# Antibody replacements against a DUF1311 protein

A glutamate flanked by aspartates formed an acidic stripe along one helix of the target, a DUF1311 domain-containing protein from Sphingomonadales. The starting antibody Fv met this stripe with CDR-H2, while CDR-H3 and the light chain covered a methionine-rich surface nearby. All structures and binding effects described here were computed, not measured.

Target sequence: MILLTLLAAAQTQTIDCDNAVTQSAMTQCARQSFAKADALLNAEYRQTMAIMRKLDAEPGSHPAGDTRPGYAAALTEAQRAWIAFRDAHCRTMGYQMRGGSAEPMLVWGCRETLTRDRTEQLIDLRKN

Starting design: VH: QVQLQESGPGLVKPSETLSLTCTVSGFSISSSSWHWVRQAPGKGLEWLGVIKYWGRVRYNTPFTSRLTISVDTSKNQFSLKLSSVTAADTAVYYCARLGFFFDVHWGQGTLVTVSS VL: EIVLTQSPDFQSVTPKEKVTITCRASQSLFFYLHWYQQKPDQSPKLLIKHMLVLDSGIPSRFSGSGSGTDFTLTINSLEAEDAATYYCQQTYNTPRTFGQGTKLEIK

Modelled complex:
Amino acid sequence: MILLTLLAAAQTQTIDCDNAVTQSAMTQCARQSFAKADALLNAEYRQTMAIMRKLDAEPGSHPAGDTRPGYAAALTEAQRAWIAFRDAHCRTMGYQMRGGSAEPMLVWGCRETLTRDRTEQLIDLRKN
Amino acid sequence: QVQLQESGPGLVKPSETLSLTCTVSGFSISSSSWHWVRQAPGKGLEWLGVIKYWGRVRYNTPFTSRLTISVDTSKNQFSLKLSSVTAADTAVYYCARLGFFFDVHWGQGTLVTVSS
Amino acid sequence: EIVLTQSPDFQSVTPKEKVTITCRASQSLFFYLHWYQQKPDQSPKLLIKHMLVLDSGIPSRFSGSGSGTDFTLTINSLEAEDAATYYCQQTYNTPRTFGQGTKLEIK
């Protein structure tokens, strides 16, 4: 009973990425690394968005006659554009190995790298 | 065609500040991240730091107290200042664009000797 | 900091032979491992990026492979102009680090 439970728990663990030897295992590891980076980005995005909404709520934040979006709307537009850029750019990166088993590995790694950089950009934005 | 060229004094006295400039041509400096790398005579390559395209700077740990990297967008240049130099800082200094995926470019390198 | 250890430090080789240089990392790099060639008094020249991908203009006798922490640069039929020092570099973590180098000379 306990041994079967421990084996089941080990079976639900992700691939051992220190010992990944196949391109499919390395691709799964890159996917997992991206998922961690994406979660960190989403947490930072929520924090930065909260600050942008506070700026929108301040008296005088909307100058008379200015038809441009507010702070929160501008950030939403920027993030949507950035996601579209990330995914399109990383497709091009993967095309260095187009049609091969390494292509997905390059795509996911590219996405992770850009996602970690974006998190830093948002931190720098809110500290101004 | 992107080109990088280092410039600055080839001789620096101990305890003074080493100052180098990299002039970038064929590419806008604000559209990329820029690196400094050095190589002591007969030794391997040592990464010094980067200024990211959005302004964040990262330094290799031994240099955090002595190294400053900055950008002058009006001149399309980025610079390195290394304070309190010793003979151990004698090296060829390279500026480089070490981009994410496809866009690696190195300067020619400039030898800086730290000597009395 | 990720340490990269190359092997061998030095190799004297005969033209037309196959040469293998290894790079071992202190932790997994996935595919964030790159290979540079440096000739005397020259800047480093990128050969292979992301473990597997030849840079533009690099001869097909160069190839890269690896898994986890162990990476290999192979020159399948050595040419005289391949005499140089070779470095691996990782871009997985900051600081970026290089291996100590492998010098190839022609017999």

The prefixes H: and L: mark the antibody's heavy and light chains, each numbered sequentially; target residues have no prefix. Each variant was built on, and compared with, the best design so far.

Variant 1. H:W54->N replaced a CDR-H2 tryptophan that lay across D117, E120, Q121 and D124 and hydrogen-bonded to D124. The variant was expected to be a far weaker binder and was dropped. No reliable complex emerged. Asparagine can donate a hydrogen bond, but probably could not replace the indole's broad contact with the helix.

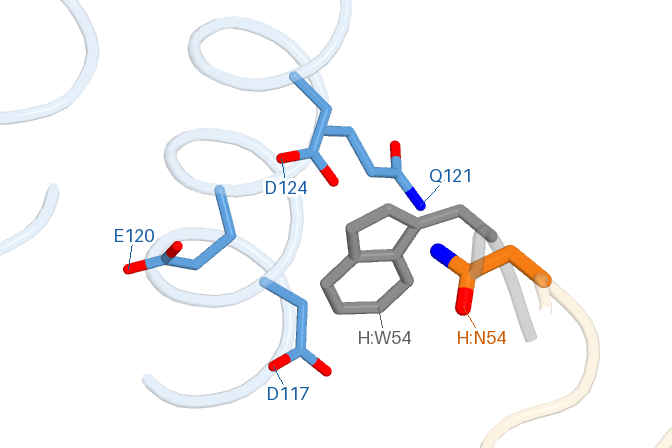
H:W54->N, with the old side chain gray, the new one orange, and target residues D117, E120, Q121 and D124 blue. Each close-up shows one of several predicted models, with close polar atoms joined by dashes; the text goes by what most predictions agree on, which may be fewer bonds.

Variant 2. H:F100->L/H:F101->D changed neighboring CDR-H3 phenylalanines, the first resting on T113 and the second on H89, M93 and C110. A stronger binder was expected, and both replacements were kept. The leucine only grazed M93 and T113, and the aspartate H89 and M93. These sparser contacts did not explain the gain, and neither replacement was tested alone.

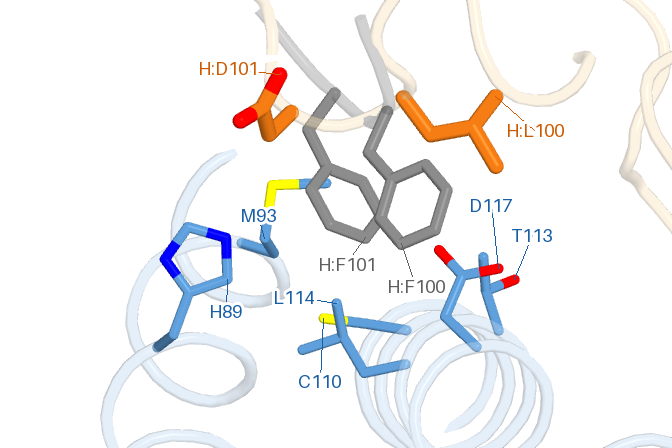
H:F100->L/H:F101->D with target residues H89, M93, C110 and T113.

Variant 3. H:W54->L put leucine in place of the tryptophan spanning the acidic stripe and bonding to D124. This was expected to be a much weaker binder, so tryptophan stayed. The antibody could not be placed with confidence. Hydrophobicity alone seemed insufficient, as leucine offers neither a flat ring nor a side-chain hydrogen-bond donor.

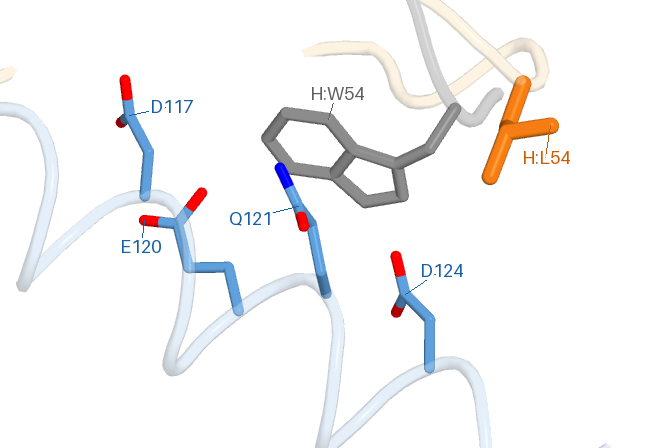
H:W54->L with target residues D117, E120, Q121 and D124.

Variant 4. H:R58->Y/H:D101->S/L:T91->S altered an arginine salt-bridged to E120, the aspartate brushing H89 and M93, and a CDR-L3 threonine with no consistent target contact. Predicted binding was about the same, and the set was not adopted. Tyrosine hydrogen-bonded to E120, H:S101 skimmed H89, M93 and Q96, and L:S91 found no steady partner. H:K52 lost a salt bridge to E120. A neutral donor might suffice at H:58, although opposing effects could have cancelled.

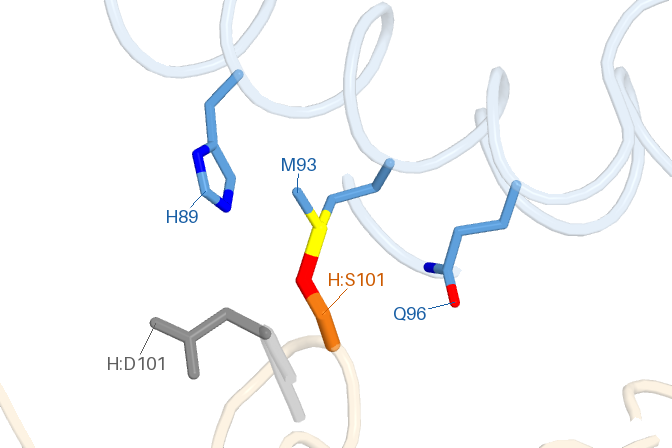
H:D101->S with target residues H89, M93 and Q96.

Variant 5. H:D101->N/L:V53->F changed the aspartate near H89 and M93 and a CDR-L2 valine lying against Q96, M97 and L106. The pair was expected to give a weaker binder and was discarded. Asparagine settled on M93, while phenylalanine touched M97 and A102 but left Q96 and L106. Contacts of H:Y53 with Q121 and H:W54 with D124 loosened, and L:K49 lost its hydrogen bond to Q96. The larger ring may have shifted the antibody, though its effect was not isolated.

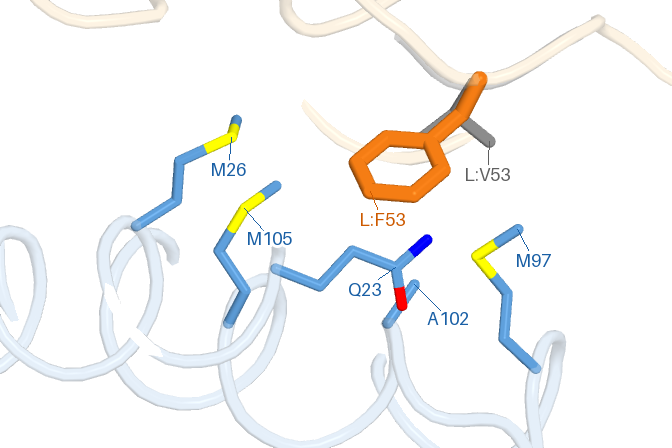
L:V53->F with target residues M97, A102 and M105, the old binder overlaid on the new pose.

Variant 6. L:F30->I exchanged a CDR-L1 ring that touched C17 and C29 for a branched aliphatic side chain. Expected to be a stronger binder, this became the best design so far. Isoleucine retained the C29 contact, while H:R56 gained packing against E120 and L:L52 against A102. The smaller hydrophobic group perhaps let the whole Fv seat better.

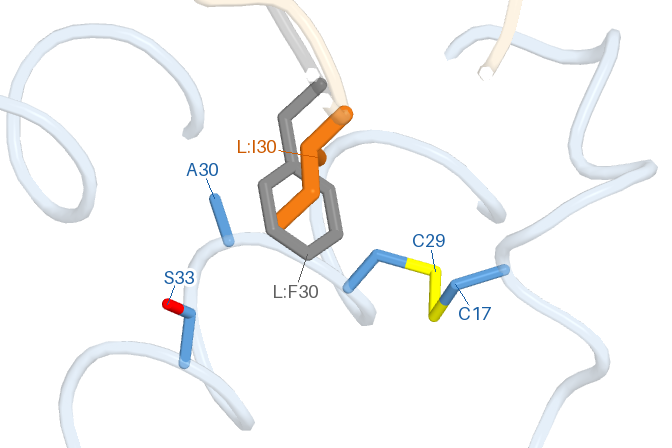
L:F30->I with target residues C17, C29, A30 and S33.

Variant 7. L:K49->S shortened a framework lysine that hydrogen-bonded to Q96. Neither a stronger nor a weaker binder was expected, and lysine was retained. Serine made no lasting target contact, and H:Y53 lost its hydrogen bond to Q121, but L:F31 picked up M26 and A30. The Q96 bond may have been worth little, or the new packing may have compensated.

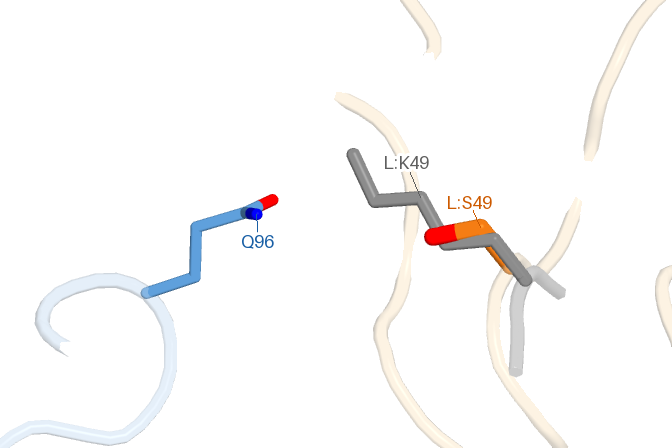
L:K49->S with target residue Q96.

Variant 8. H:W54->F/L:Y32->G/L:L52->Y involved three loops. The tryptophan had touched D117 and Q121 and hydrogen-bonded to D124; the tyrosine had rested on G109, bonding to its backbone and to E112; the leucine had met M97 and A102. A far weaker binder was expected, and nothing was kept. With no trustworthy pose, the cause remained uncertain, though losing both the indole donor and the tyrosine side chain was plausibly costly.

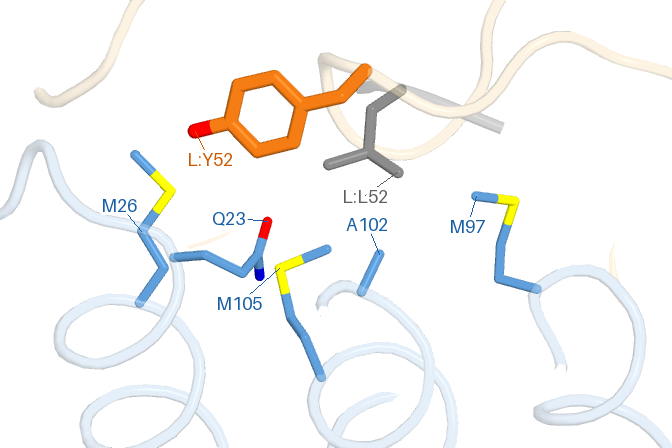
L:L52->Y with target residues Q23, M26, M97, A102 and M105.

Variant 9. H:R56->Y/H:L100->N/L:F31->Y replaced an arginine that lay against E120 and salt-bridged D124, a leucine by then without steady target contact, and a phenylalanine covering M105, L106 and G109. The result was expected to be a much weaker binder and was set aside. Its binding geometry was unresolved. Removing positive charge from beside the stripe could have hurt, as could pushing a hydroxyl into a nonpolar patch.

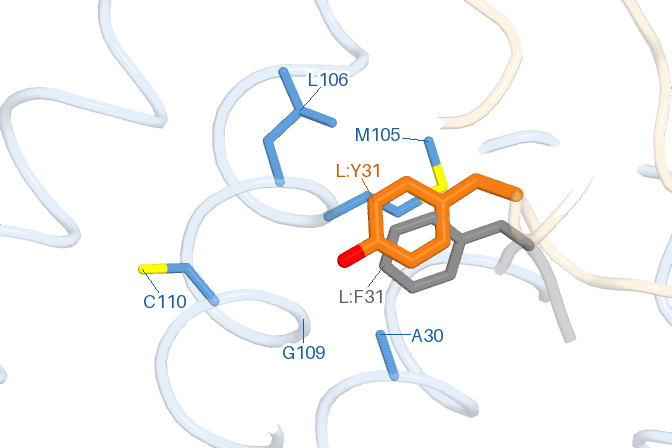
L:F31->Y with target residues M105, L106 and G109.

Variant 10. H:R56->Y/L:L52->F changed the same arginine, beside E120 and D124, and the leucine on M97 and A102. This variant was expected to be a far weaker binder and was rejected. Tyrosine still touched E120 but could form no salt bridge, while phenylalanine kept the leucine's partners and added M105. Hydrogen bonds from H:W54 to D124 and L:K49 to Q96 disappeared, as did the H:R58 bridge to E120. Disruption along the acidic stripe seemed likely to matter, though either replacement could have contributed.

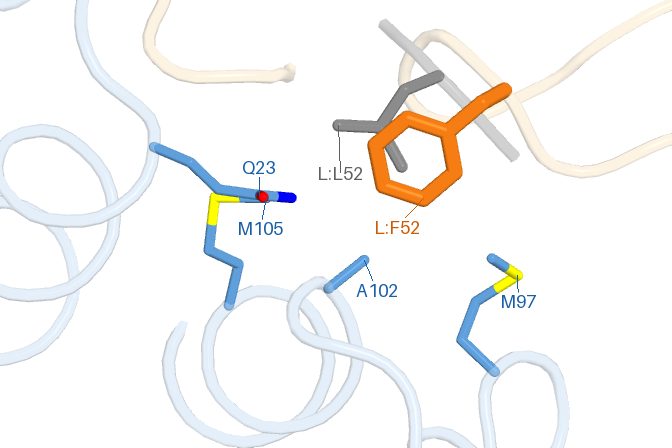
L:L52->F with target residues Q23, M97, A102 and M105.

Variant 11. H:W54->L/H:R56->H altered the tryptophan on D117 and Q121 and the arginine on E120, both also partners of D124. The expectation was a much weaker binder, so both original residues remained. Leucine made no stable contact, and histidine touched E120 without bridging to D124. Farther away, L:L52 left A102 and L:V53 left L106. Since the leucine alone had been very costly in variant 3, histidine's share could not be judged.

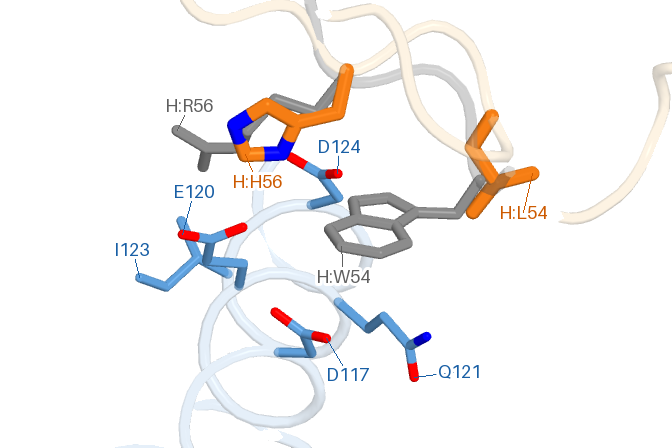
H:W54->L/H:R56->H with target residues D117, E120, Q121 and D124.

Variant 12. H:K52->V/H:R56->I/H:F102->M replaced a lysine salt-bridged to D117 and E120, the arginine engaging E120 and D124, and a CDR-H3 phenylalanine then lacking a regular partner. Expected to be a far weaker binder, the variant went no further. It yielded no dependable complex. Short, nonpolar side chains in CDR-H2 presumably left the target's carboxylates without countercharges.

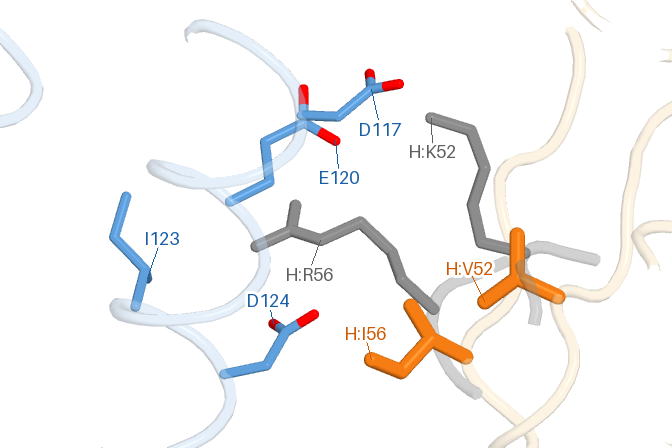
H:K52->V/H:R56->I with target residues D117, E120, I123 and D124.

Variant 13. H:R58->H swapped a CDR-H2 arginine salt-bridged to E120 for histidine. This was expected to be a stronger binder and was carried forward. Histidine hydrogen-bonded to E120, which gained a salt bridge from H:R56 and lost the one from H:K52; L:S67 also lost contact with V21. The compact donor may have made room for H:R56 to pair with E120. As variant 4 had suggested, H:58 did not appear to need a positive charge.

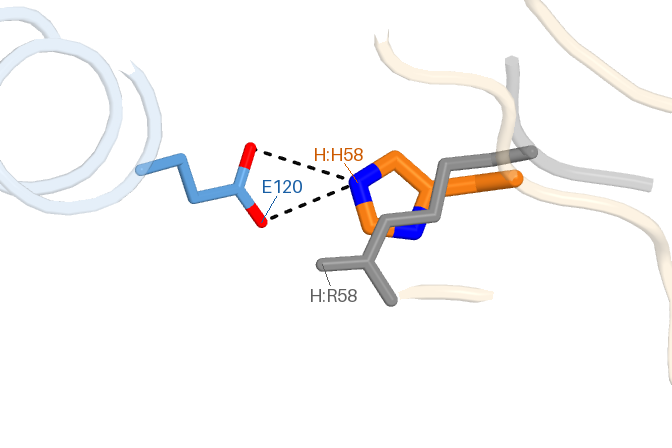
H:R58->H with target residue E120.

Variant 14. L:S28->R/L:I30->F/L:F31->I reworked CDR-L1, where serine had touched D18, isoleucine C29 and A30, and phenylalanine M105, L106 and G109. A weaker binder was expected, and the loop stayed as it was. Arginine lay against C17 and salt-bridged D18, L:F30 met C29 and S33, and L:I31 held M105 and G109 but not L106. L:Y32 gained a hydrogen bond to T113, and L:S67 returned to V21. Reversing variant 6 and losing that L106 contact may have outweighed these additions.

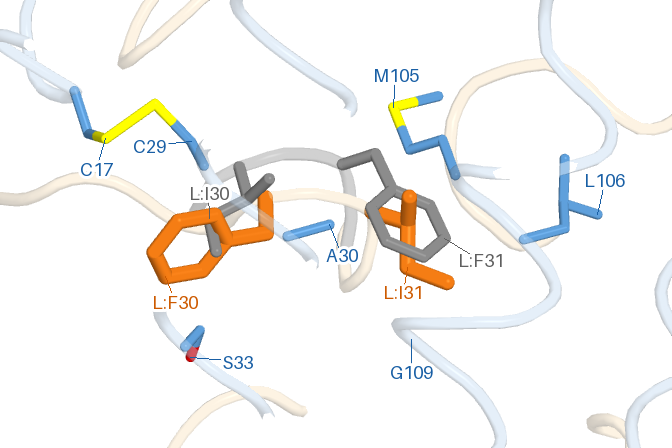
L:I30->F/L:F31->I with target residues C29, S33, M105, L106 and G109.

Variant 15. H:S32->A/L:L29->S/L:Y92->K changed CDR-H1 and CDR-L1 residues with no persistent target contact, plus a CDR-L3 tyrosine whose backbone hydrogen-bonded to R116. The combination was expected to be a stronger binder, and all three were kept. Alanine and serine remained unengaged, and lysine only brushed S33. L:S28 gained contact with C17 and a backbone hydrogen bond to D18, and L:I30 reached M26, while L:F31 left M105 and L:Y32 left G109. CDR-L1 may have settled differently, but no single replacement could be credited.

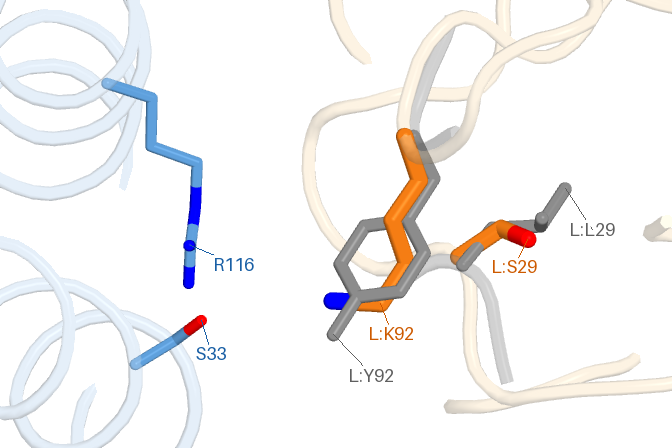
L:L29->S/L:Y92->K with target residues S33 and R116.

Variant 15 was the best design overall and was expected to be a far stronger binder than the start, with a confidently predicted interface. It carried H:S32->A/H:R58->H/H:F100->L/H:F101->D/L:L29->S/L:F30->I/L:Y92->K.

Final design: VH: QVQLQESGPGLVKPSETLSLTCTVSGFSISSASWHWVRQAPGKGLEWLGVIKYWGRVHYNTPFTSRLTISVDTSKNQFSLKLSSVTAADTAVYYCARLGLDFDVHWGQGTLVTVSS VL: EIVLTQSPDFQSVTPKEKVTITCRASQSSIFYLHWYQQKPDQSPKLLIKHMLVLDSGIPSRFSGSGSGTDFTLTINSLEAEDAATYYCQQTKNTPRTFGQGTKLEIK

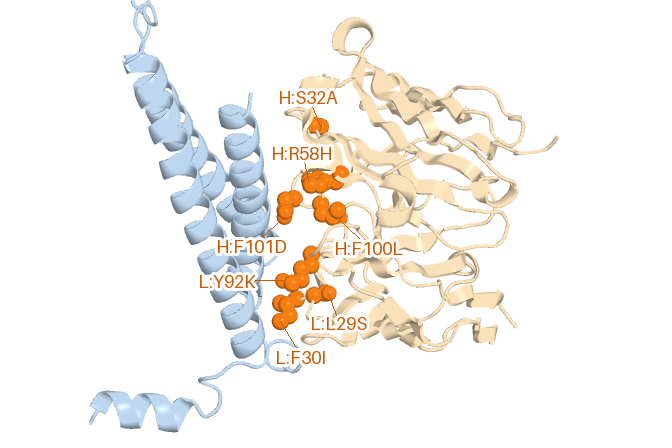
The whole final complex, with the target pale blue, the binder pale orange, and side chains differing from the start as orange spheres.

Along the acidic stripe, the predictions favored tryptophan at H:54, covering the helix and bonding to D124, with a compact donor at H:58 facing E120. They also appeared to favor positive side chains at H:52 and H:56, although these were only changed alongside other positions. Every variant that replaced H:W54 or H:R56 was expected to bind far more weakly, making those the clearest changes to avoid.

Elsewhere, the predictions favored hydrophobic fit over bulk: isoleucine rather than phenylalanine at L:30, near M26 and C29, and leucine with aspartate rather than paired phenylalanines at H:100 and H:101. The favored design kept aromatics at H:102 against F85, H89 and L114, at L:31 against L106 and G109, and at L:32 bonding to E112. Its midsized L:M51, L:L52 and L:V53 covered the methionine-rich surface. Rings at L:52 or L:53 appeared only in combinations predicted to weaken binding, so the evidence leaned against them too.